Antibody Fv variants against a Burkholderiaceae DUF4224 protein

The starting design was a 226-residue antibody Fv that sat against a largely helical surface of its target, a DUF4224 domain-containing protein from Burkholderiaceae. All structures and changes in binding described here were computed, not measured. Residues are numbered sequentially along each chain, without an antibody numbering scheme.

Target sequence: MDSRLLSDDDLVQITGKKRCSIQVAWFKKQFGIDVVTRANGHIIMTWATFEALLAQKAGLRPDGSPPSRPPIYPIRKAR

Starting design: VH: QVQLVQSGAEVKKPGSSVKVSCKASGGSLLSYLTHWVRQAPGQGLEWIGRIIPVLGDTNYNQKFKGRATITADKSTSTAYMELSSLRSEDTAVYYCARQELSIKSPFQYWGQGTLVTVSS VL: QIQLTQSPSSLSASVGDRVTITCSASSSVNNIYWYQQKPGKAPKAWIYYGSPLASGVPSRFSGSGSGTDYTLTISSLQPEDFATYYCQQFSSGTWTFGGGTKVEIK

The predicted pose of the binder on its target:
């Protein structure tokens, strides 16, 4: 299991969808992006990239840093 | 540490709806799931659904699709589960639970439970 | 939807006994989580996906298995282990629990 890349199971947990094409559509719906895929259609994404997308959705910069008038969020602790 | 505090017990008539709240304190604000799980008296645990609070994205047990609605308010760190068209078999303790967005993580933190009693 | 069948549904055992609880999935799953629940209390995470023990769980507990057949073992039952144990799996965007195994002290 590659802890730096989202696994197939991670993607199912995140999107709720098993099929790759539906997962791609989910990312387009949620974030407005066309995700990178392998030749077989499986998504290639790091945890860092995904967490940056979540931060953007929450009104933070891609690196998690606030904009000029930020909401305040604690840094996520590893488990 | 994460604490999850749920709203108080409710008594409801058949055909009505109930909305249970779950307020979180502590923990990460971004990369987690909030789950709802119920337990009828003397019975096992039953998963209802979950939300990714940052996104508002939901997924439900097919059994509850159409009756359960899970929402979240990020500004108050509160999730809600509403169950409509209540019947006597919906009498249960309703739990919220929190899971990190990692397949390795179980539901690590649980609310205290909310008893919902459905009777005429 | 994957069904998890726990066996036995209940058992009585003496302090010091080795206790084994089984969890059988209707089709192959990648791994299983385990929860302990005492009466009137919320469940507690007990064994993580891939068999690590949750913080504070005594080393007498272990999880094993693969495919469709998983076990939770208590090597030497203690009075505080009196509880109901649930297995749980995740697949296809949904979580399911087994029916539970109630462990009682003889």
């Amino acid at each position: 299991m590659d802890s730096r890349l989202l696994s197939d199971d991670d993607l199912v947990q995140i999107t709720g969808k098993k099929r790759c094409s539906i997962q791609v559509a989910w990312f387009k719906k949620q974030f407005g992006i066309d995700v990178v895929t392998r030749a077989n259609g499986h998504i290639i994404m790091t945890w860092a990239t995904f967490e940056a997308l979540l931060a953007q959705k929450a009104g933070l910069r891609p690196d998690g840093s606030p904009p000029s008038r930020p909401p305040i969020y604690p840094i996520r602790k590893a488990r | 540490q994460v604490q999850l505090v749920q709203s108080g017990a409710e008594v409801k008539k058949p055909g009505s709806s109930v909305k249970v709240s779950c307020k979180a304190s502590g923990g990460s604000l971004l990369s987690y799931l909030t789950h709802w799980v119920r337990q009828a008296p003397g019975q096992g645990l039953e998963w209802i659904g979950r939300i990714i609070p940052v996104l508002g994205d939901t997924n439900y047990n097919q059994k509850f699709k159409g009756r359960a609605t899970i929402t979240a308010d990020k500004s108050t760190s509160t999730a809600y589960m509403e169950l409509s068209s209540l019947r006597s078999e919906d009498t249960a303790v309703y739990y919220c639970a929190r899971q990190e967005l990692s397949i390795k993580s179980p539901f690590q933190y649980w609310g205290q439970g909310t008893l919902v009693t459905v009777s005429s | 939807q994957i069904q998890l069948t726990q066996s036995p549904s209940s058992l009585s055992a003496s302090v010091g006994d080795r206790v084994t609880i089984t969890c059988s999935a209707s089709s192959s799953v990648n791994n299983i989580y385990w929860y302990q629940q005492k009466p009137g209390k919320a469940p507690k995470a007990w064994i993580y996906y891939g068999s690590p023990l949750a913080s504070g769980v005594p080393s007498r507990f272990s999880g094993s298995g693969s495919g469709t057949d998983y076990t939770l073992t208590i090597s030497s039952l203690q009075p505080e282990d009196f509880a109901t144990y649930y297995c749980q799996q995740f697949s296809s965007g949904t979580w399911t629990f087994g029916g539970g195994t109630k462990v009682e002290i003889k």

In CDR-H2, heavy-chain Leu55 lay against target Trp26, Phe31, Leu54 and Lys57, while heavy-chain Asp57 hydrogen-bonded to target Trp26 and Gln30. Side chains from all three heavy-chain loops and CDR-L3 gathered around target Val12, Gln13 and Ile14. Nearby, light-chain Asn30 hydrogen-bonded to target Asp9. Each candidate was made from and compared with the working design, meaning the best design up to that point.

The first candidate carried heavy-chain L55Y, and the predicted consequence was weakened binding. Leucine had fitted among the rings of target Trp26 and Phe31 and the side chains of target Leu54 and Lys57. The tyrosine variant could not be placed reliably, so its contacts were unknown, but a rigid ring may have been too bulky for that space. Leucine stayed.

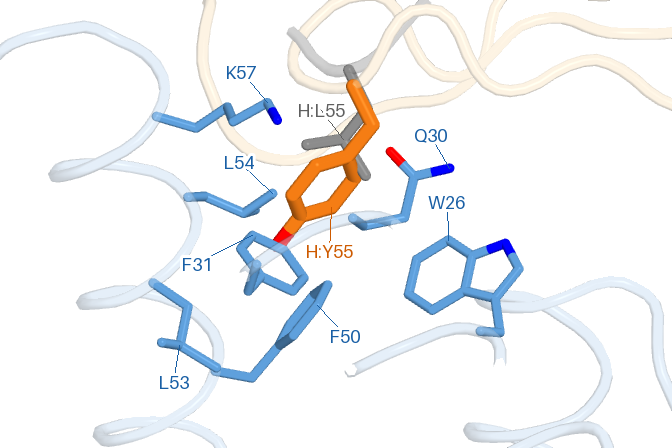
Heavy-chain L55Y laid onto the earlier design's pose, with the old side chain in gray, the new one in orange and target residues including Trp26, Phe31, Leu54 and Lys57 in blue. Only one of the repeated predictions is pictured each time, with dashes for its possible hydrogen bonds; the text follows the consensus of the predictions, so the two can differ.

For light-chain G93S, in CDR-L3, the computed binding outlook was negative. Glycine had only grazed target Val12 and Gly16, and the serine variant gave no dependable pose. The loop may have needed glycine's small size or backbone freedom, and the substitution was dropped.

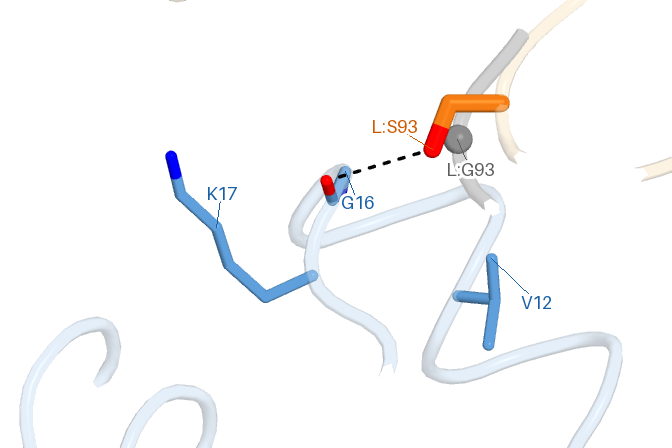
Light-chain G93S with target Val12, Gly16 and Lys17.

The next candidate combined heavy-chain L29W and I52V, and against the working design it was predicted to bind far more weakly. Leu29, in CDR-H1, had made no lasting contact with the target, whereas Ile52, in CDR-H2, had rested on target Ile14. The variant's position was uncertain. Tryptophan could have distorted its loop, or the shorter valine could have left a gap, but the two effects were not separated. Neither substitution was kept.

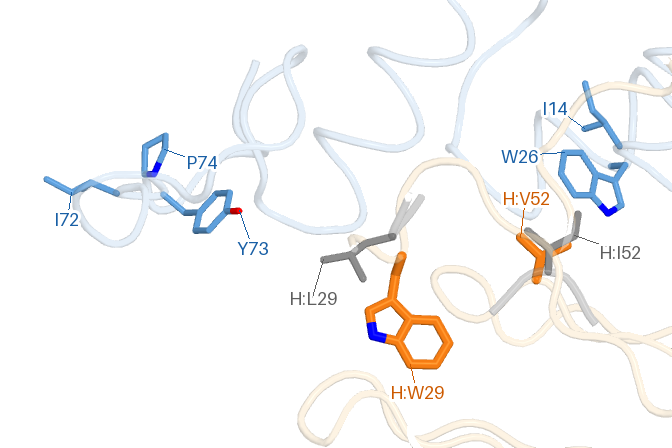
Heavy-chain I52V and L29W with target Ile14, Trp26, Ile72, Tyr73 and Pro74.

In silico, the affinity of the heavy-chain Y109W candidate was about on par with the working design. Neither aromatic residue at this CDR-H3 position engaged the target steadily. Elsewhere, heavy-chain Leu30 picked up target Leu60 and heavy-chain Ile103 picked up target Gln13, with no evident benefit. Tyrosine was retained.

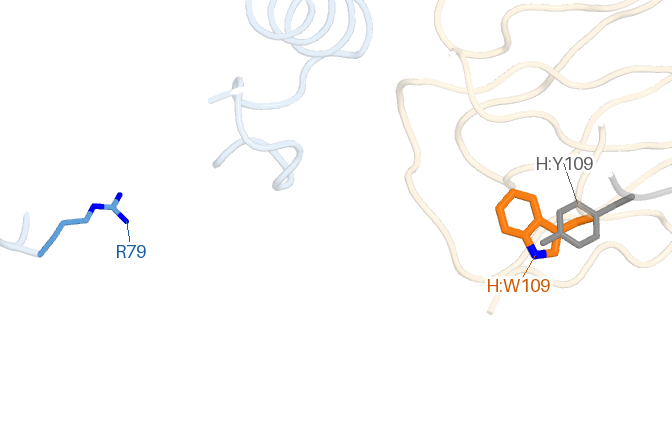
Heavy-chain Y109W with target Arg79.

The predicted affinity conferred by heavy-chain L55F trailed that of the working design by a wide margin. Leucine's fit against target Trp26, Phe31, Leu54 and Lys57 gave way to a complex that could not be modelled with confidence. Since phenylalanine is also hydrophobic, shape probably mattered here, although nothing in the contacts explained why it fared worse than tyrosine. The candidate was set aside.

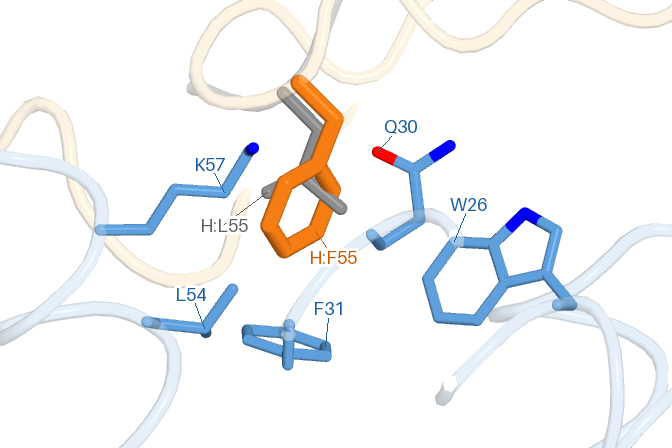
Heavy-chain L55F with target Trp26, Gln30, Phe31, Leu54 and Lys57.

With heavy-chain R50L present, the binder's hold on the target was expected to loosen greatly. This CDR-H2 arginine had hydrogen-bonded to the backbone of target Ile14. No trustworthy pose emerged for the variant, but a leucine side chain is shorter and cannot donate a hydrogen bond, which plausibly accounted for the loss. The starting design remained the working design.

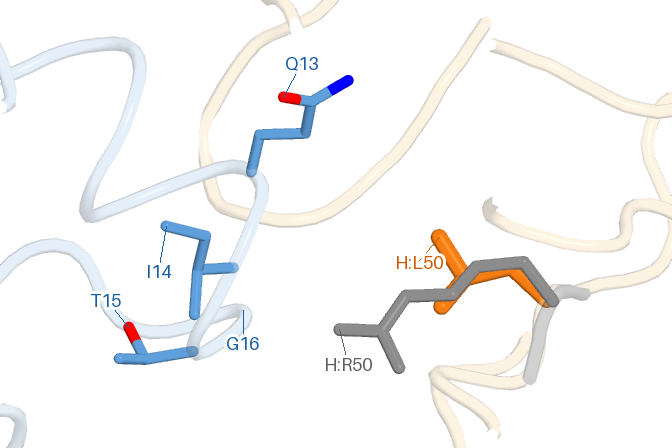
Heavy-chain R50L laid onto the earlier design's pose, with target Gln13, Ile14, Thr15 and Gly16.

Heavy-chain S31T and light-chain N30K came together, and their predicted consequence was strengthened binding. In CDR-H1, serine had only brushed target Glu51 and Leu54, while threonine, with its extra methyl group, settled against Glu51. In CDR-L1, asparagine's hydrogen bond to target Asp9 became a salt bridge, with the lysine also lying against that aspartate. Pairing opposite charges was a plausible source of the gain, but this candidate alone could not apportion the credit. Both substitutions entered the working design.

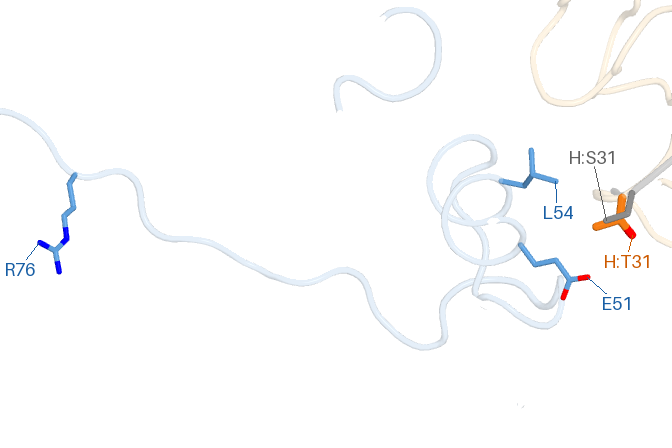
Heavy-chain S31T with target Glu51, Leu54 and Arg76.

The modelled binding outlook for light-chain S92R was roughly neutral. This CDR-L3 serine had made glancing contact with target Val12 and Lys18, and arginine put a positive charge close to that lysine. Any repulsion apparently cost little, perhaps because both side chains are long and flexible. The substitution was not carried forward.

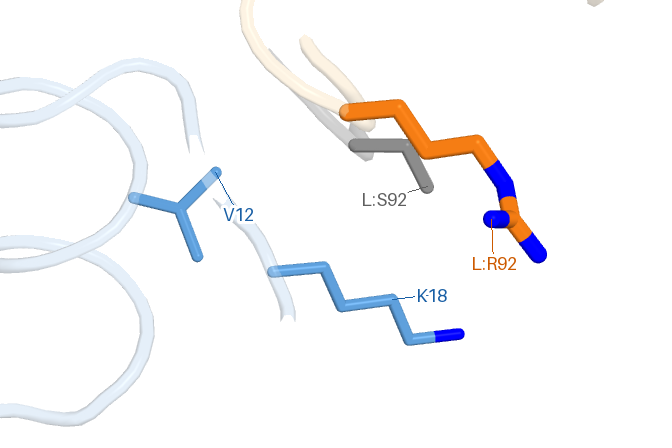
Light-chain S92R with target Val12 and Lys18.

Set against the working design, the heavy-chain T34V candidate was predicted to bind more tightly. Neither threonine nor valine at this CDR-H1 position was in sustained contact with the target, but the packing around it shifted. Heavy-chain Thr31 moved from target Glu51 to Leu54, and heavy-chain Leu30 came away from target Leu54 and Ala55. Heavy-chain Val54 and Leu101 regained contact with target Ala58 and Phe50, respectively. Exchanging a hydroxyl for a methyl may have seated the loop better on the antibody's own core, helping indirectly. Val34 joined the working design.

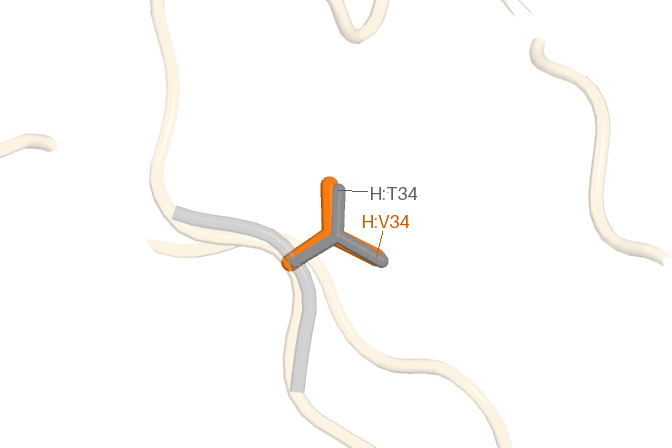
Heavy-chain T34V, with the old binder laid onto the new pose and no target residue near enough to be drawn.

In silico, affinity declined sharply for the light-chain F90Y candidate. The CDR-L3 phenylalanine had leaned on target Val12 and Gln13. Tyrosine kept those contacts and added a hydrogen bond to the Val12 backbone, so the contacts did not explain the result. One possibility was that stripping water from the hydroxyl cost more than the new bond returned. Phenylalanine was kept.

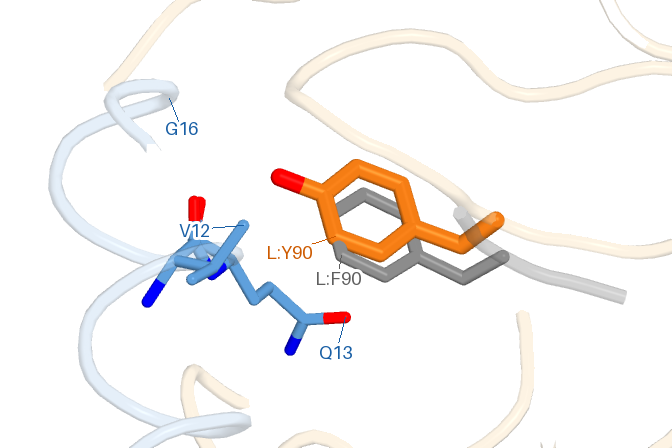
Light-chain F90Y with target Val12, Gln13 and Gly16.

The computed affinity with heavy-chain L30Y fell far short of the working design's. By this stage the CDR-H1 leucine only skimmed target Ala58, and the tyrosine variant had no well-defined placement. So light a contact did not account for so large a loss, though the bigger ring may have crowded the target or disturbed its own loop. The substitution was discarded.

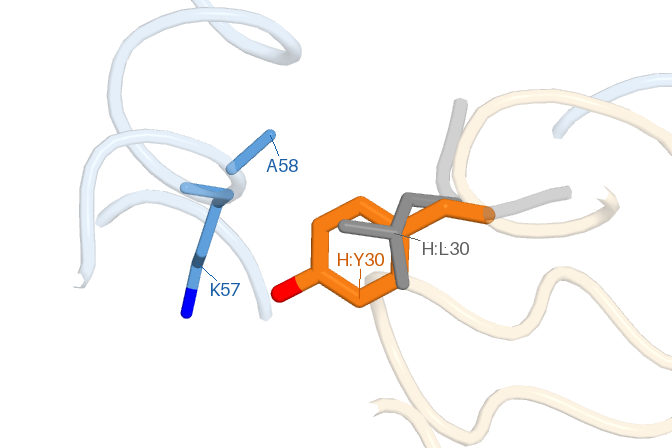
Heavy-chain L30Y with target Lys57 and Ala58.

Provided heavy-chain D57N was present, the binder's hold was expected to tighten. In the working design, aspartate had lain against target Trp26 and hydrogen-bonded to it, whereas asparagine bonded to the backbone of target Ile14. Light-chain Trp95 also gained a hydrogen bond to target Gln13. In exchange, heavy-chain Leu55 lost contact with target Gln30, heavy-chain Leu101 left target Ile14, and the backbone of heavy-chain Ser102 gave up its bond to target Gln13. An amide can donate to a backbone carbonyl and is easier to bury than a carboxylate, which may have suited this spot. Asn57 was carried forward.

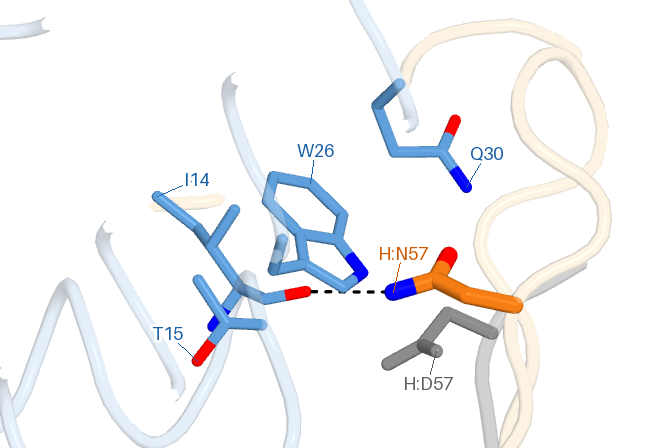
Heavy-chain D57N with target Ile14, Thr15, Trp26 and Gln30.

The predicted consequence of heavy-chain L55D was greatly weakened binding. Where leucine had nestled among target Trp26, Phe31, Leu54 and Lys57, aspartate scarcely reached Trp26, Gln30 and Lys57. Heavy-chain Gln99 also lost its hydrogen bond to target Gln13, while heavy-chain Ile103 gained contact with target Asp10. A short, charged side chain probably left this hydrophobic patch poorly covered, and leucine stayed.

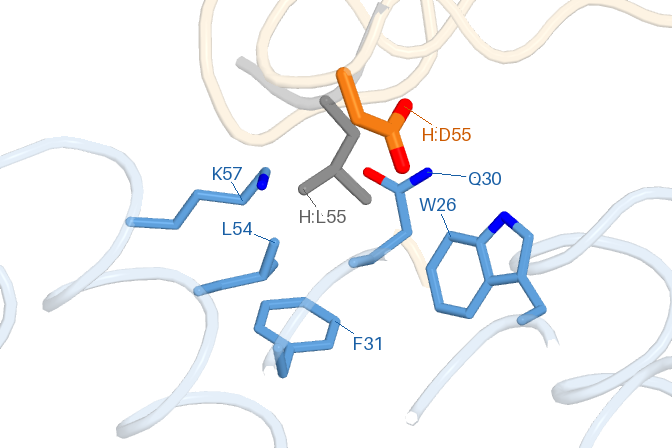
Heavy-chain L55D with target Trp26, Gln30, Phe31, Leu54 and Lys57.

For heavy-chain T31S, which restored the starting residue, the computed outlook was about neutral. Threonine had rested on target Leu54, and serine only brushed target Leu54 and Ala58. The methyl group therefore seemed to matter little. This pointed to light-chain N30K as the likelier source of the earlier paired gain, although the design had changed in between. The working design kept Thr31.

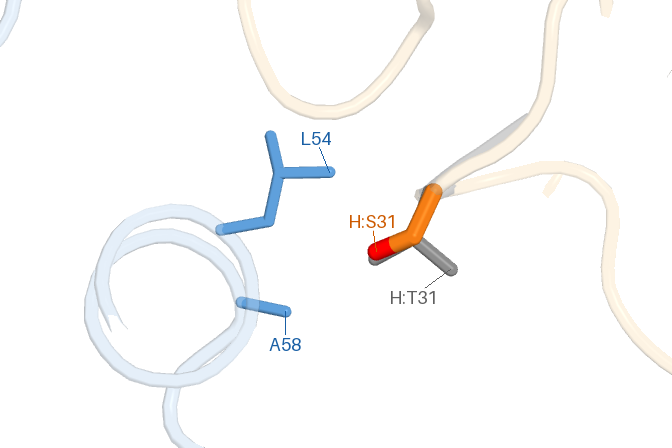
Heavy-chain T31S with target Leu54 and Ala58.

Compared with the working design, the light-chain W95M candidate was predicted to bind more weakly. The CDR-L3 tryptophan had both pressed against target Gln13 and hydrogen-bonded to it, while methionine made only marginal contact. Methionine lacks the broad face and the NH donor of the indole ring, and either could have mattered. Tryptophan was retained.

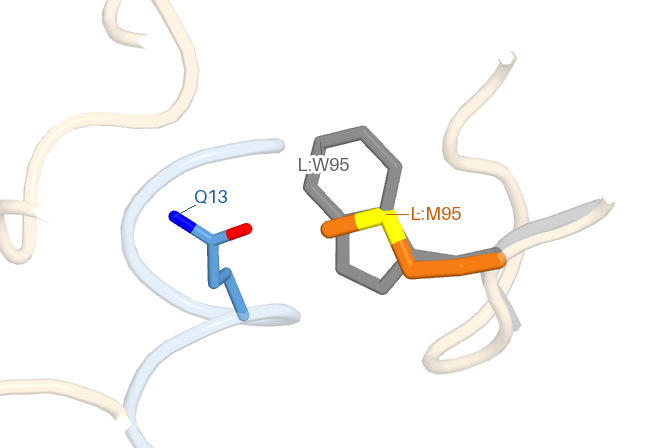
Light-chain W95M with target Gln13.

The best design overall carried heavy-chain S31T, T34V and D57N together with light-chain N30K. It was predicted to bind far better than the starting design, and its interface was modelled with confidence.

Final design: VH: QVQLVQSGAEVKKPGSSVKVSCKASGGSLLTYLVHWVRQAPGQGLEWIGRIIPVLGNTNYNQKFKGRATITADKSTSTAYMELSSLRSEDTAVYYCARQELSIKSPFQYWGQGTLVTVSS VL: QIQLTQSPSSLSASVGDRVTITCSASSSVKNIYWYQQKPGKAPKAWIYYGSPLASGVPSRFSGSGSGTDYTLTISSLQPEDFATYYCQQFSSGTWTFGGGTKVEIK

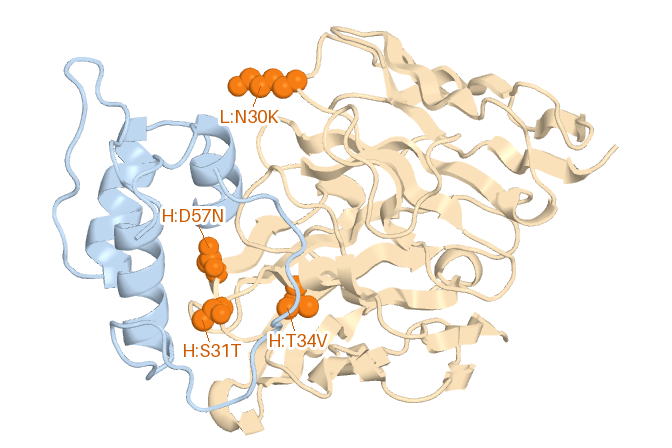
The whole final complex, with the target in pale blue, the binder in pale orange and the side chains that differ from the start as orange spheres.

Taken together, the predictions favored a binder that covered the target's hydrophobic helical surface with aliphatic side chains. Leucine at heavy-chain position 55 suited the patch around target Trp26, Phe31 and Leu54 better than tyrosine, phenylalanine or aspartate. In the final model, heavy-chain Val54 and Leu101 extended that cover to target Ala58, Trp47 and Phe50, though neither was varied. Around target Gln13 and Ile14, the predictions favored hydrogen-bond donors, namely heavy-chain Arg50 and Asn57 and light-chain Trp95, beside the nonpolar ring of light-chain Phe90. They also favored valine at heavy-chain position 34, away from direct contact, and probably lysine at light-chain position 30, opposite target Asp9.

Heavy-chain positions 31 and 109 and light-chain position 92 tolerated the substitutions tried. Besides changes to the favored residues, the predictions argued against serine in place of light-chain Gly93, tyrosine in place of heavy-chain Leu30, and the heavy-chain pairing of L29W with I52V. Against this target, a light contact did not reliably signal room for a larger side chain, and an added hydrogen bond did not guarantee better predicted binding.